User: The target is an extradiol dioxygenase from Alphaproteobacteria.

Target sequence: MTWKPEGYTSLSPYLIVPDAQKTLDFVAKVFSAEPLRIHRRDDGSIMHAEARIDDTVLMMGEMAEGPKSNVHVYCANVEQAFQRALDAGGTVVQPLEPKPDGDRRGGVDDGNNTTWWLSRQEA

Starting minibinder: SDEEDAEEQARKILDHYKEVVEELGIEDTKVAVVFETKRGNIWELVIDVRDGEFSTSLRRIPQ

Here is the predicted structure of the unmutated complex.
């Protein structure tokens, strides 16, 4: 027995969102993210949820009010990820374009208290 | 102030996460919450749970 579950990262990003199912749906559409553990309250609402994005475990909790989260994700096909984020109902915060740091990057607000910064290293 | 906003948000997040830890019986975990204050500044709250004991760090991420 190990001190953490197999396949989990030692540190996980943790999002505070009003509606965890919306985030799970968003990351499934955008990143093909597999849901992992989902823990529900007695009324069926989600208390804690997890999804795998590539080599990382994303975690989240439901709070009706909380500060907006920002998440950066490197994507091999960043153009596809950006379009999927818009198709999933996201709105553009910054268009997908080359940046001075050598990355191509764009930002999308998912409508659920999270801005997603989607990037690919290009130089 | 921005620091007061970040500290208040961190307290609310920590209170919520303590409920999650208690309800789910989590003994060991480490999570990072990267969040934006009303002023638009980015802050990081790290919550480290070891043997049911909490420790935290809160810092501003330069932009």
């Amino acid at each position: 027995m190990t001190w953490k579950p197999e396949g989990y990262t030692s540190l996980s990003p943790y999002l505070i969102v009003p509606d965890a199912q919306k985030t799970l749906d968003f990351v499934a559409k955008v990143f093909s993210a597999e849901p992992l553990r989902i823990h529900r309250r007695d009324d069926g609402s989600i208390m804690h949820a997890e999804a795998r994005i590539d080599d990382t475990v994303l975690m989240m909790g439901e709070m009706a009010e909380g500060p907006k989260s920002n998440v950066h994700v490197y994507c091999a096909n960043v153009e596809q990820a950006f379009q999927r984020a818009l198709d999933a109902g996201g709105t553009v915060v910054q268009p997908l374009e080359p940046k001075p740091d050598g990355d191509r990057r764009g930002g999308v607000d998912d409508g659920n208290n999270t801005t997603w910064w989607l990037s690919r290293q290009e130089a | 102030s921005d620091e007061e906003d970040a500290e208040e948000q961190a307290r609310k997040i920590l209170d919520h996460y303590k409920e999650v830890v208690e309800e789910l019986g989590i003994e060991d975990t480490k999570v990072a919450v990267v969040f934006e204050t009303k002023r638009g500044n980015i802050w990081e709250l790290v919550i480290d749970v070891r043997d049911g004991e909490f420790s935290t760090s809160l810092r501003r991420i330069p932009q």

Reply: All structures and binding effects here are predictions, not measurements, and may be mistaken.

User: What does T29Q do in the binder's first strand?

Reply: T29 has no assignable contacts, since the starting design lacks a reliable pose. Predicted binding is greatly improved, and this variant becomes the working design. Q29 rests against target M59, perhaps thanks to its longer reach.

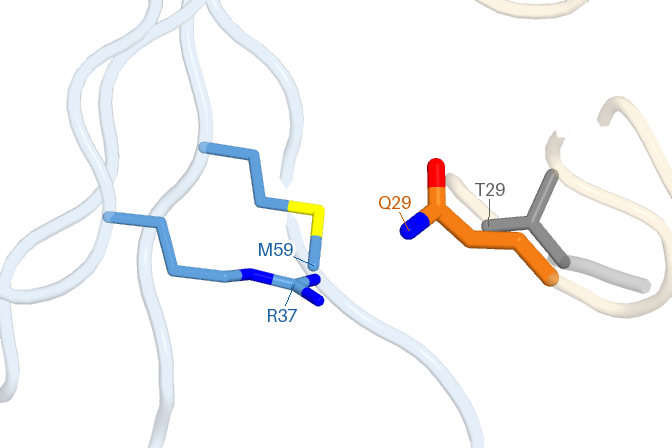
T29Q near target R37 and M59, with the old side chain gray, the new one orange and target residues blue. In every panel, a dashed line is a polar contact in that particular model; some don't hold up in repeat predictions, and the text doesn't count them.

User: What about F35W+I42F? F35 in the first strand touches target P67, and I42 in the second touches target N70.

Reply: Predicted binding is sharply reduced, with no dependable pose. Either larger side chain might crowd the interface.

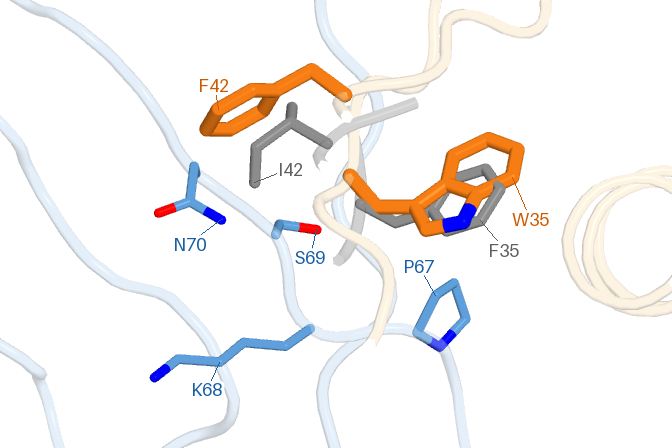
F35W+I42F beside target P67, K68, S69 and N70.

User: And E19K+F35M? Helix residue E19 has no steady partner, while F35 meets target P67.

Reply: Predicted binding is greatly reduced. M35 keeps that contact, and K19 reaches target M47. Binder H16 gains target M47 and G61, but binder L24 loses target M47 and H48, and binder A32 loses its packing against target L11. The new contacts may not repay those losses.

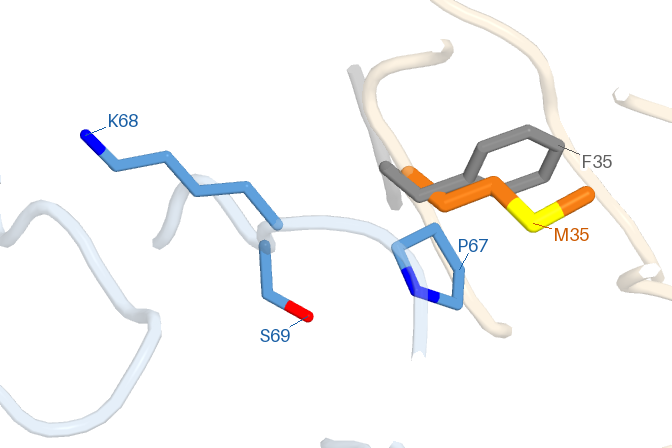
F35M beside target P67, K68 and S69.

User: How does K12M+F35Y fare? K12, in the helix, grazes target M63, and F35 lies against target P67.

Reply: Predicted binding is improved, and both mutations join the working design. M12 packs against target M63, and Y35 retains target P67. An uncharged methionine plausibly suits its nonpolar partner better, though neither mutation can be credited alone.

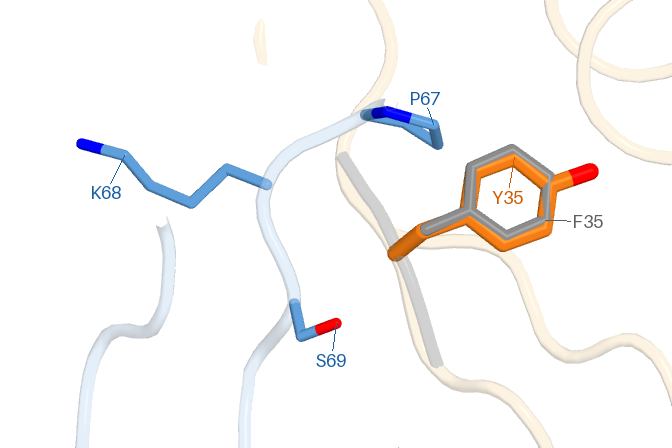
F35Y beside target P67, K68 and S69.

User: What happens with L24A+V34L? Helix residue L24 touches target H39, M47 and H48, while strand residue V34 packs against target N70 and pairs with its backbone.

Reply: Predicted binding is strongly reduced, and the binder's placement becomes uncertain. Alanine may leave a gap, or leucine may support the strand less well than valine.

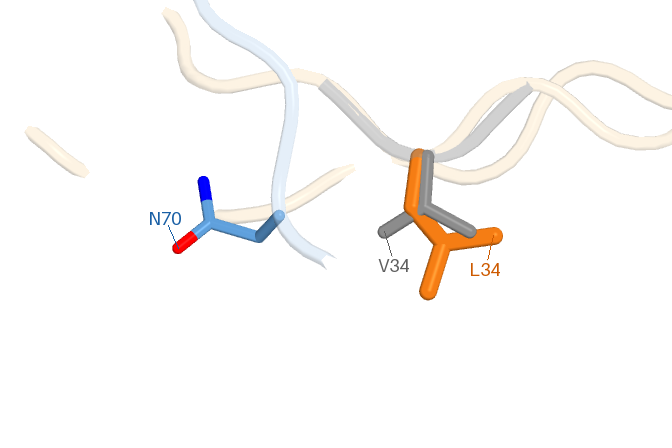
V34L next to target N70.

User: And A32F+I42Q? A32, in the first strand, touches target L11 and forms backbone hydrogen bonds with target S12 and Y14. I42 now only brushes target N70.

Reply: This variant has greatly reduced predicted binding and no reliable pose. A bulky ring could obstruct strand pairing, although I42Q may contribute.

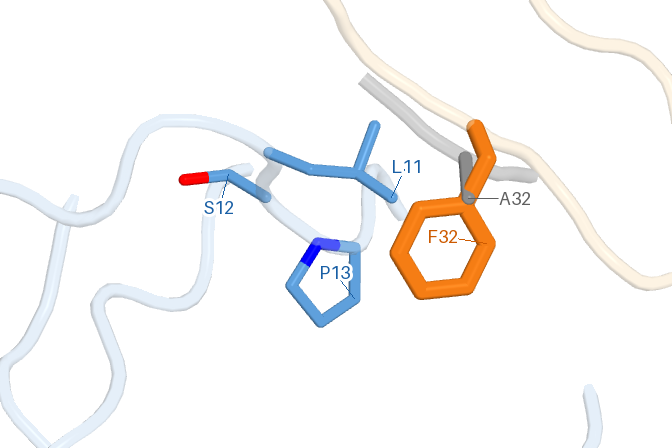
A32F near target L11, S12 and P13.

User: What about H16V+Q29V? Helix residue H16 contacts target M63, and Q29 contacts target M59.

Reply: Predicted binding is heavily reduced, leaving no trustworthy contacts to inspect. Valine may be too short at either site, and it resembles the original threonine at 29.

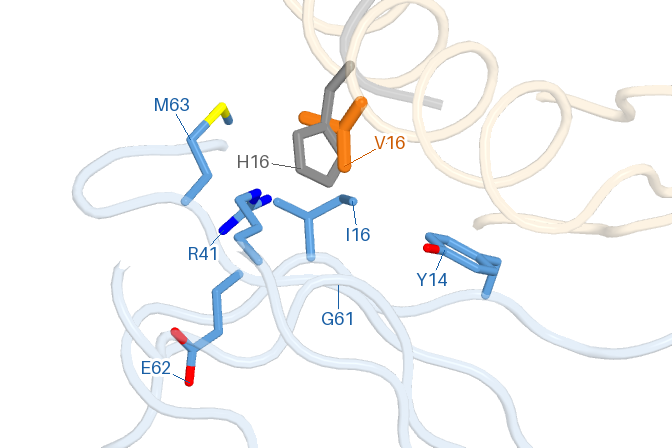
H16V among target Y14, I16, R41, G61, E62 and M63.

User: How about E23M, where the helix meets target M47?

Reply: Predicted binding is reduced. M23 still touches target M47, so the contacts do not explain the drop.

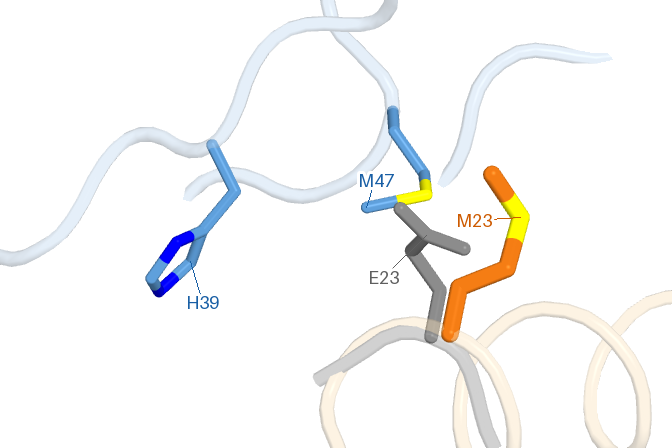
E23M near target H39 and M47.

User: And L24M+I42V? L24 sits against target H39, M47 and H48, and I42 skims target N70.

Reply: Predicted binding is greatly reduced. M24 trades target M47 for R37, and V42 has no stable contact. Binder E19 and E23 gain target M47 and H39 respectively, and binder Q29 hydrogen-bonds to target R37. Leucine's fit at 24 may matter more than these additions, but I42V clouds that reading.

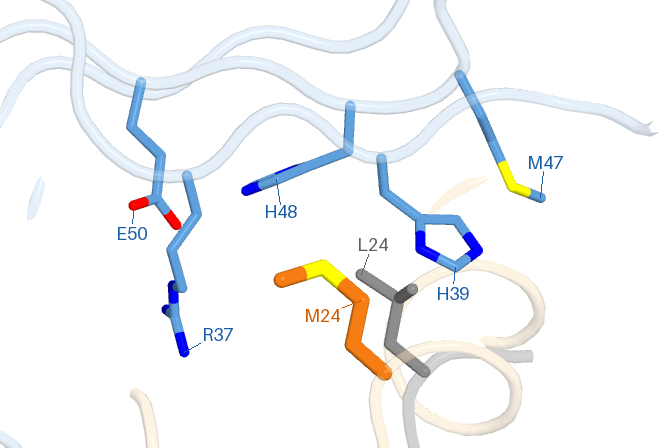
L24M among target R37, H39, M47, H48 and E50.

User: What does A32V do alone? A32 touches target L11 and pairs with target S12 and Y14.

Reply: It leaves predicted binding sharply reduced. V32 keeps all those contacts, so they offer no explanation. Possibly the paired strands have little room beyond a methyl group.

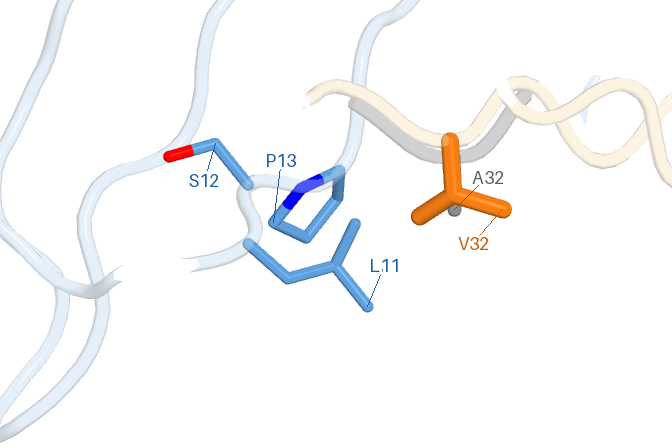
A32V near target L11, S12 and P13.

User: What about H16Y+Y35L? The old residues touch target M63 and P67, respectively.

Reply: Predicted binding is strongly reduced. Y16 hydrogen-bonds to the backbone of target M47 and E62 and packs against target G61, E62 and M63. L35 keeps target P67, but binder V34 loses its backbone bond to target N70. Weaker strand pairing may outweigh the helix's gains.

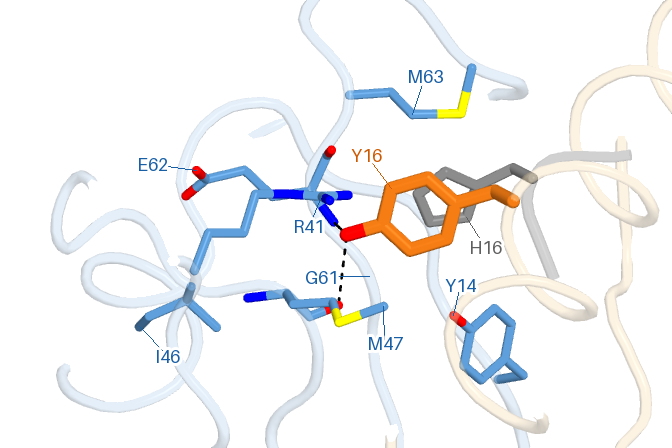
H16Y among target Y14, R41, I46, M47, G61, E62 and M63.

User: And Y35V+E36Q? Y35 rests on target P67, and its strand neighbor E36 pairs with the backbone of target K68.

Reply: Predicted binding is greatly reduced, and no convincing pose emerges. Losing either the ring or the negative charge near the target's lysine could be responsible.

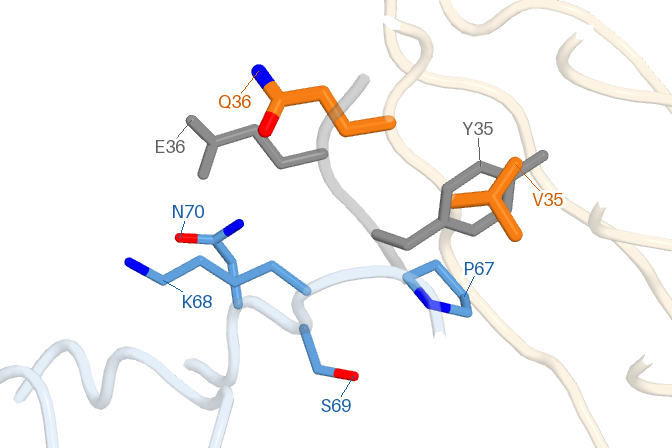
Y35V+E36Q beside target P67, K68, S69 and N70.

User: How does M12F+Q29L fare? M12 touches target M63, and Q29 touches target M59.

Reply: The pair gives sharply reduced predicted binding. Both contacts persist, F12 adds target E65, and binder H16 hydrogen-bonds to target Y14. Nothing in these contacts accounts for the loss.

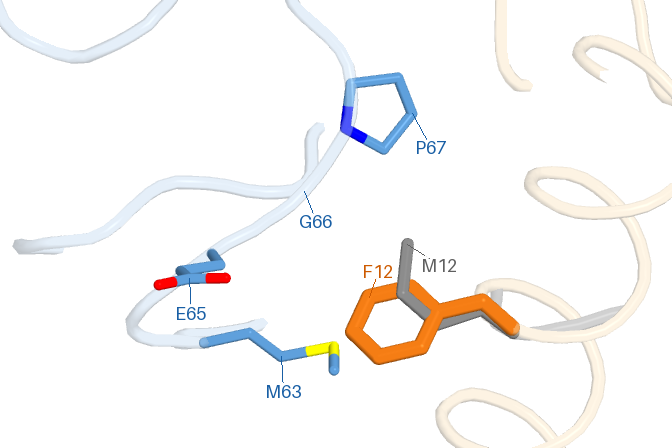
M12F near target M63, E65, G66 and P67.

User: What about Q9M+D28E? Helix residue Q9 meets target P67, and D28 in the first strand grazes target W3.

Reply: Predicted binding is heavily reduced. The binder cannot be placed reliably, so the cause is unresolved.

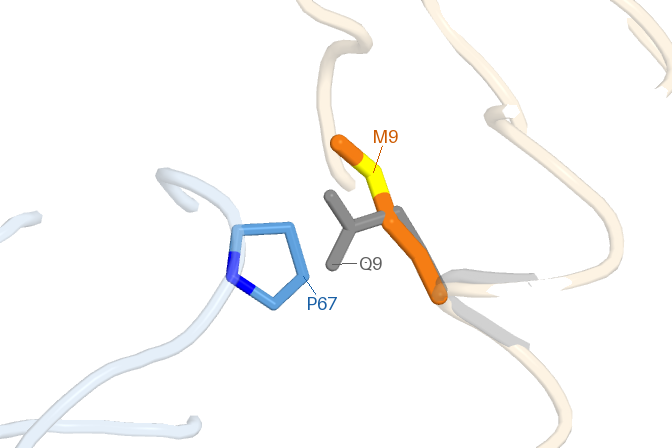
Q9M next to target P67.

User: And A32L+E36D? A32 touches target L11 and pairs with target S12 and Y14, while E36 pairs with target K68.

Reply: Predicted binding is greatly reduced. Those contacts survive, D36 hydrogen-bonds to target N70, and binder H16 gains target G61. The contacts give no clear cause, but excess bulk at 32 would fit the valine and phenylalanine results.

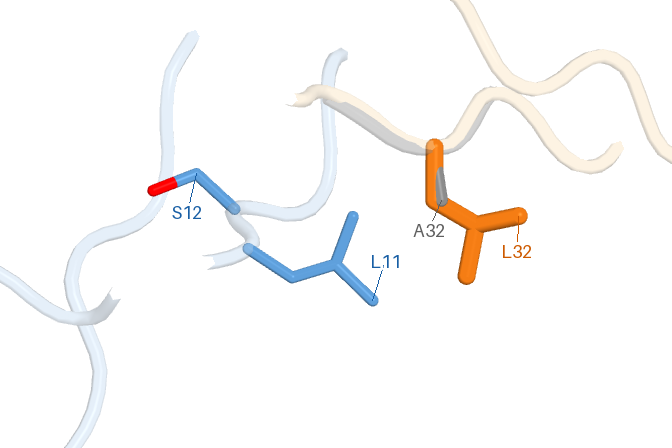
A32L near target L11 and S12.

User: What does V46A do? This second-strand valine lightly touches target L11.

Reply: Predicted binding is strongly reduced. A46 has no steady target contact. Since the original touch is so light, valine may mainly support the binder's own fold.

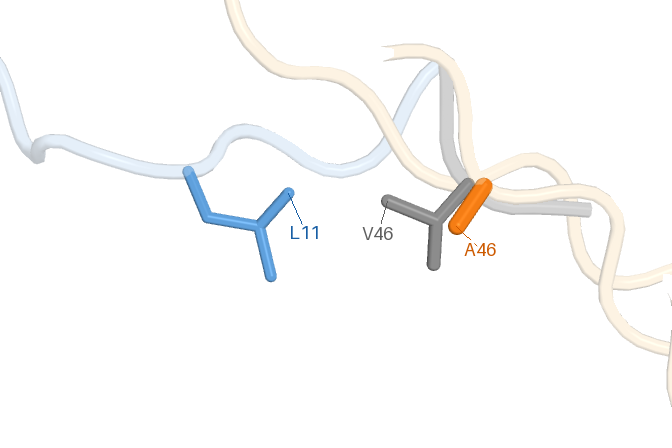
V46A near target L11.

User: And Q29L alone, at the contact with target M59?

Reply: Predicted binding is sharply reduced, without a dependable pose. Together with the threonine and valine results, this suggests that glutamine's polar tip matters along with its reach.

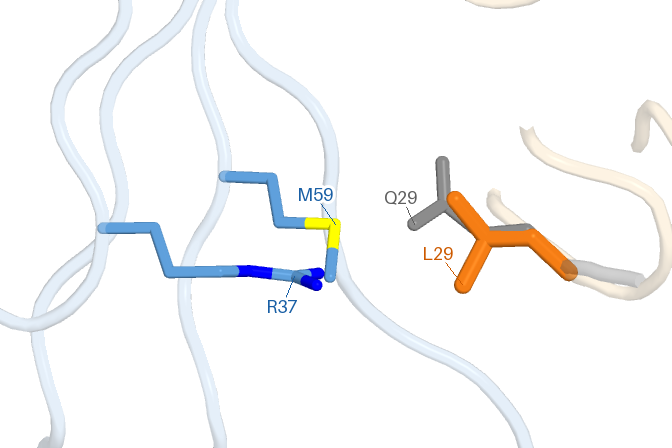
Q29L near target R37 and M59.

User: What about H16F+I42L? H16 touches target M63, and I42 brushes target N70.

Reply: Predicted binding is improved, so the working design takes both mutations. F16 spreads across target I16, G61, E62 and M63, while L42 settles against target N70. Broader nonpolar packing probably helps, though the two effects cannot be separated. The similar Y16 comes paired with Y35L, which may mask any benefit of its ring.

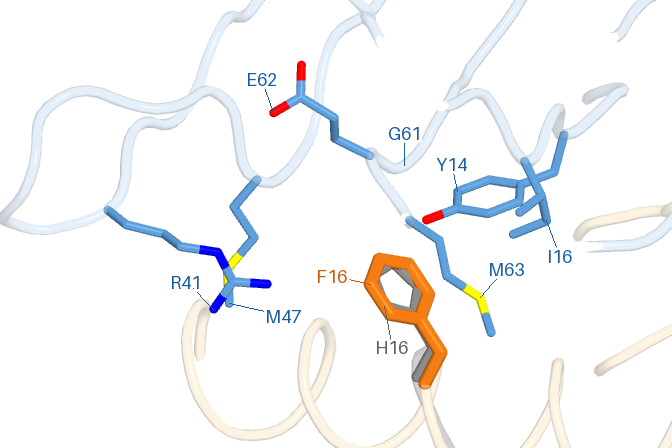
H16F among target Y14, I16, R41, M47, G61, E62 and M63.

User: And E23D+Y35M? E23 touches target M47, and Y35 touches target P67.

Reply: Predicted binding is greatly reduced. D23 shifts to packing and hydrogen bonding with target H39, and M35 keeps target P67. Binder F16 and E19 gain target M47, but F16 loses target I16. The shorter acid or the missing ring at 35 may shift the helix unfavorably.

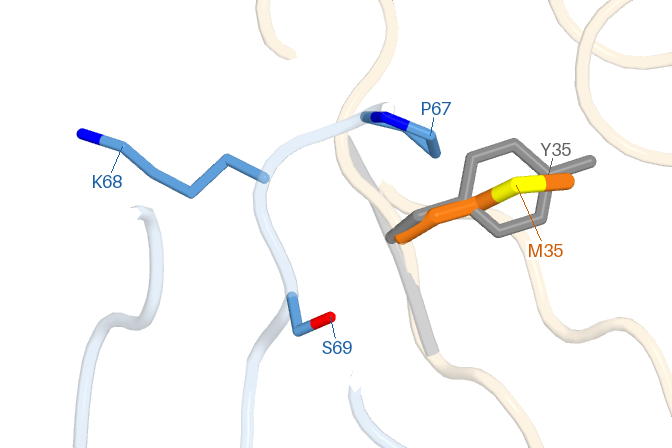
Y35M beside target P67, K68 and S69.

User: Which design is best overall?

Reply: The working design with T29Q+K12M+F35Y+H16F+I42L. Its predicted binding is greatly improved over the start, and its interface is modelled with confidence.

Final sequence: SDEEDAEEQARMILDFYKEVVEELGIEDQKVAVVYETKRGNLWELVIDVRDGEFSTSLRRIPQ

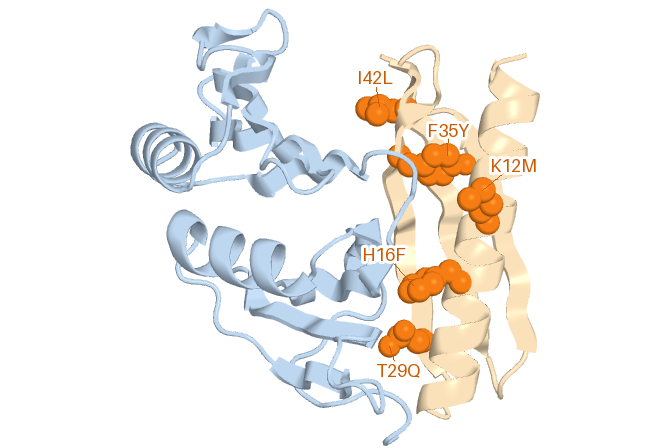
The final complex, with the target pale blue, the binder pale orange and side chains that differ from the start as orange spheres.

User: What does this target want from a binder?

Reply: The predictions favor a strand that pairs with the target's backbone: binder K30 and A32 with the target's S12 and Y14 strand, and binder V34 and E36 with target N70 and K68. Along it, they favor glutamine at 29 against target M59, a small alanine at 32 by target L11, and a tyrosine-sized ring at 35 on target P67.

On the helix, they favor nonpolar packing: M12 on target M63, F16 across target I16 and G61 to M63, and L24 against target H39, M47 and H48. Binder I13, Y17 and V20 extend this surface, and L42 in the second strand meets target N70. The preferences at 12, 16, 24, 35 and 42 are less certain because they come from paired mutations.

Single mutations argue against enlarging A32, trimming V46, or placing leucine at 29 or methionine at 23. Extra contacts are also a poor trade in these predictions when they cost existing packing or backbone pairing.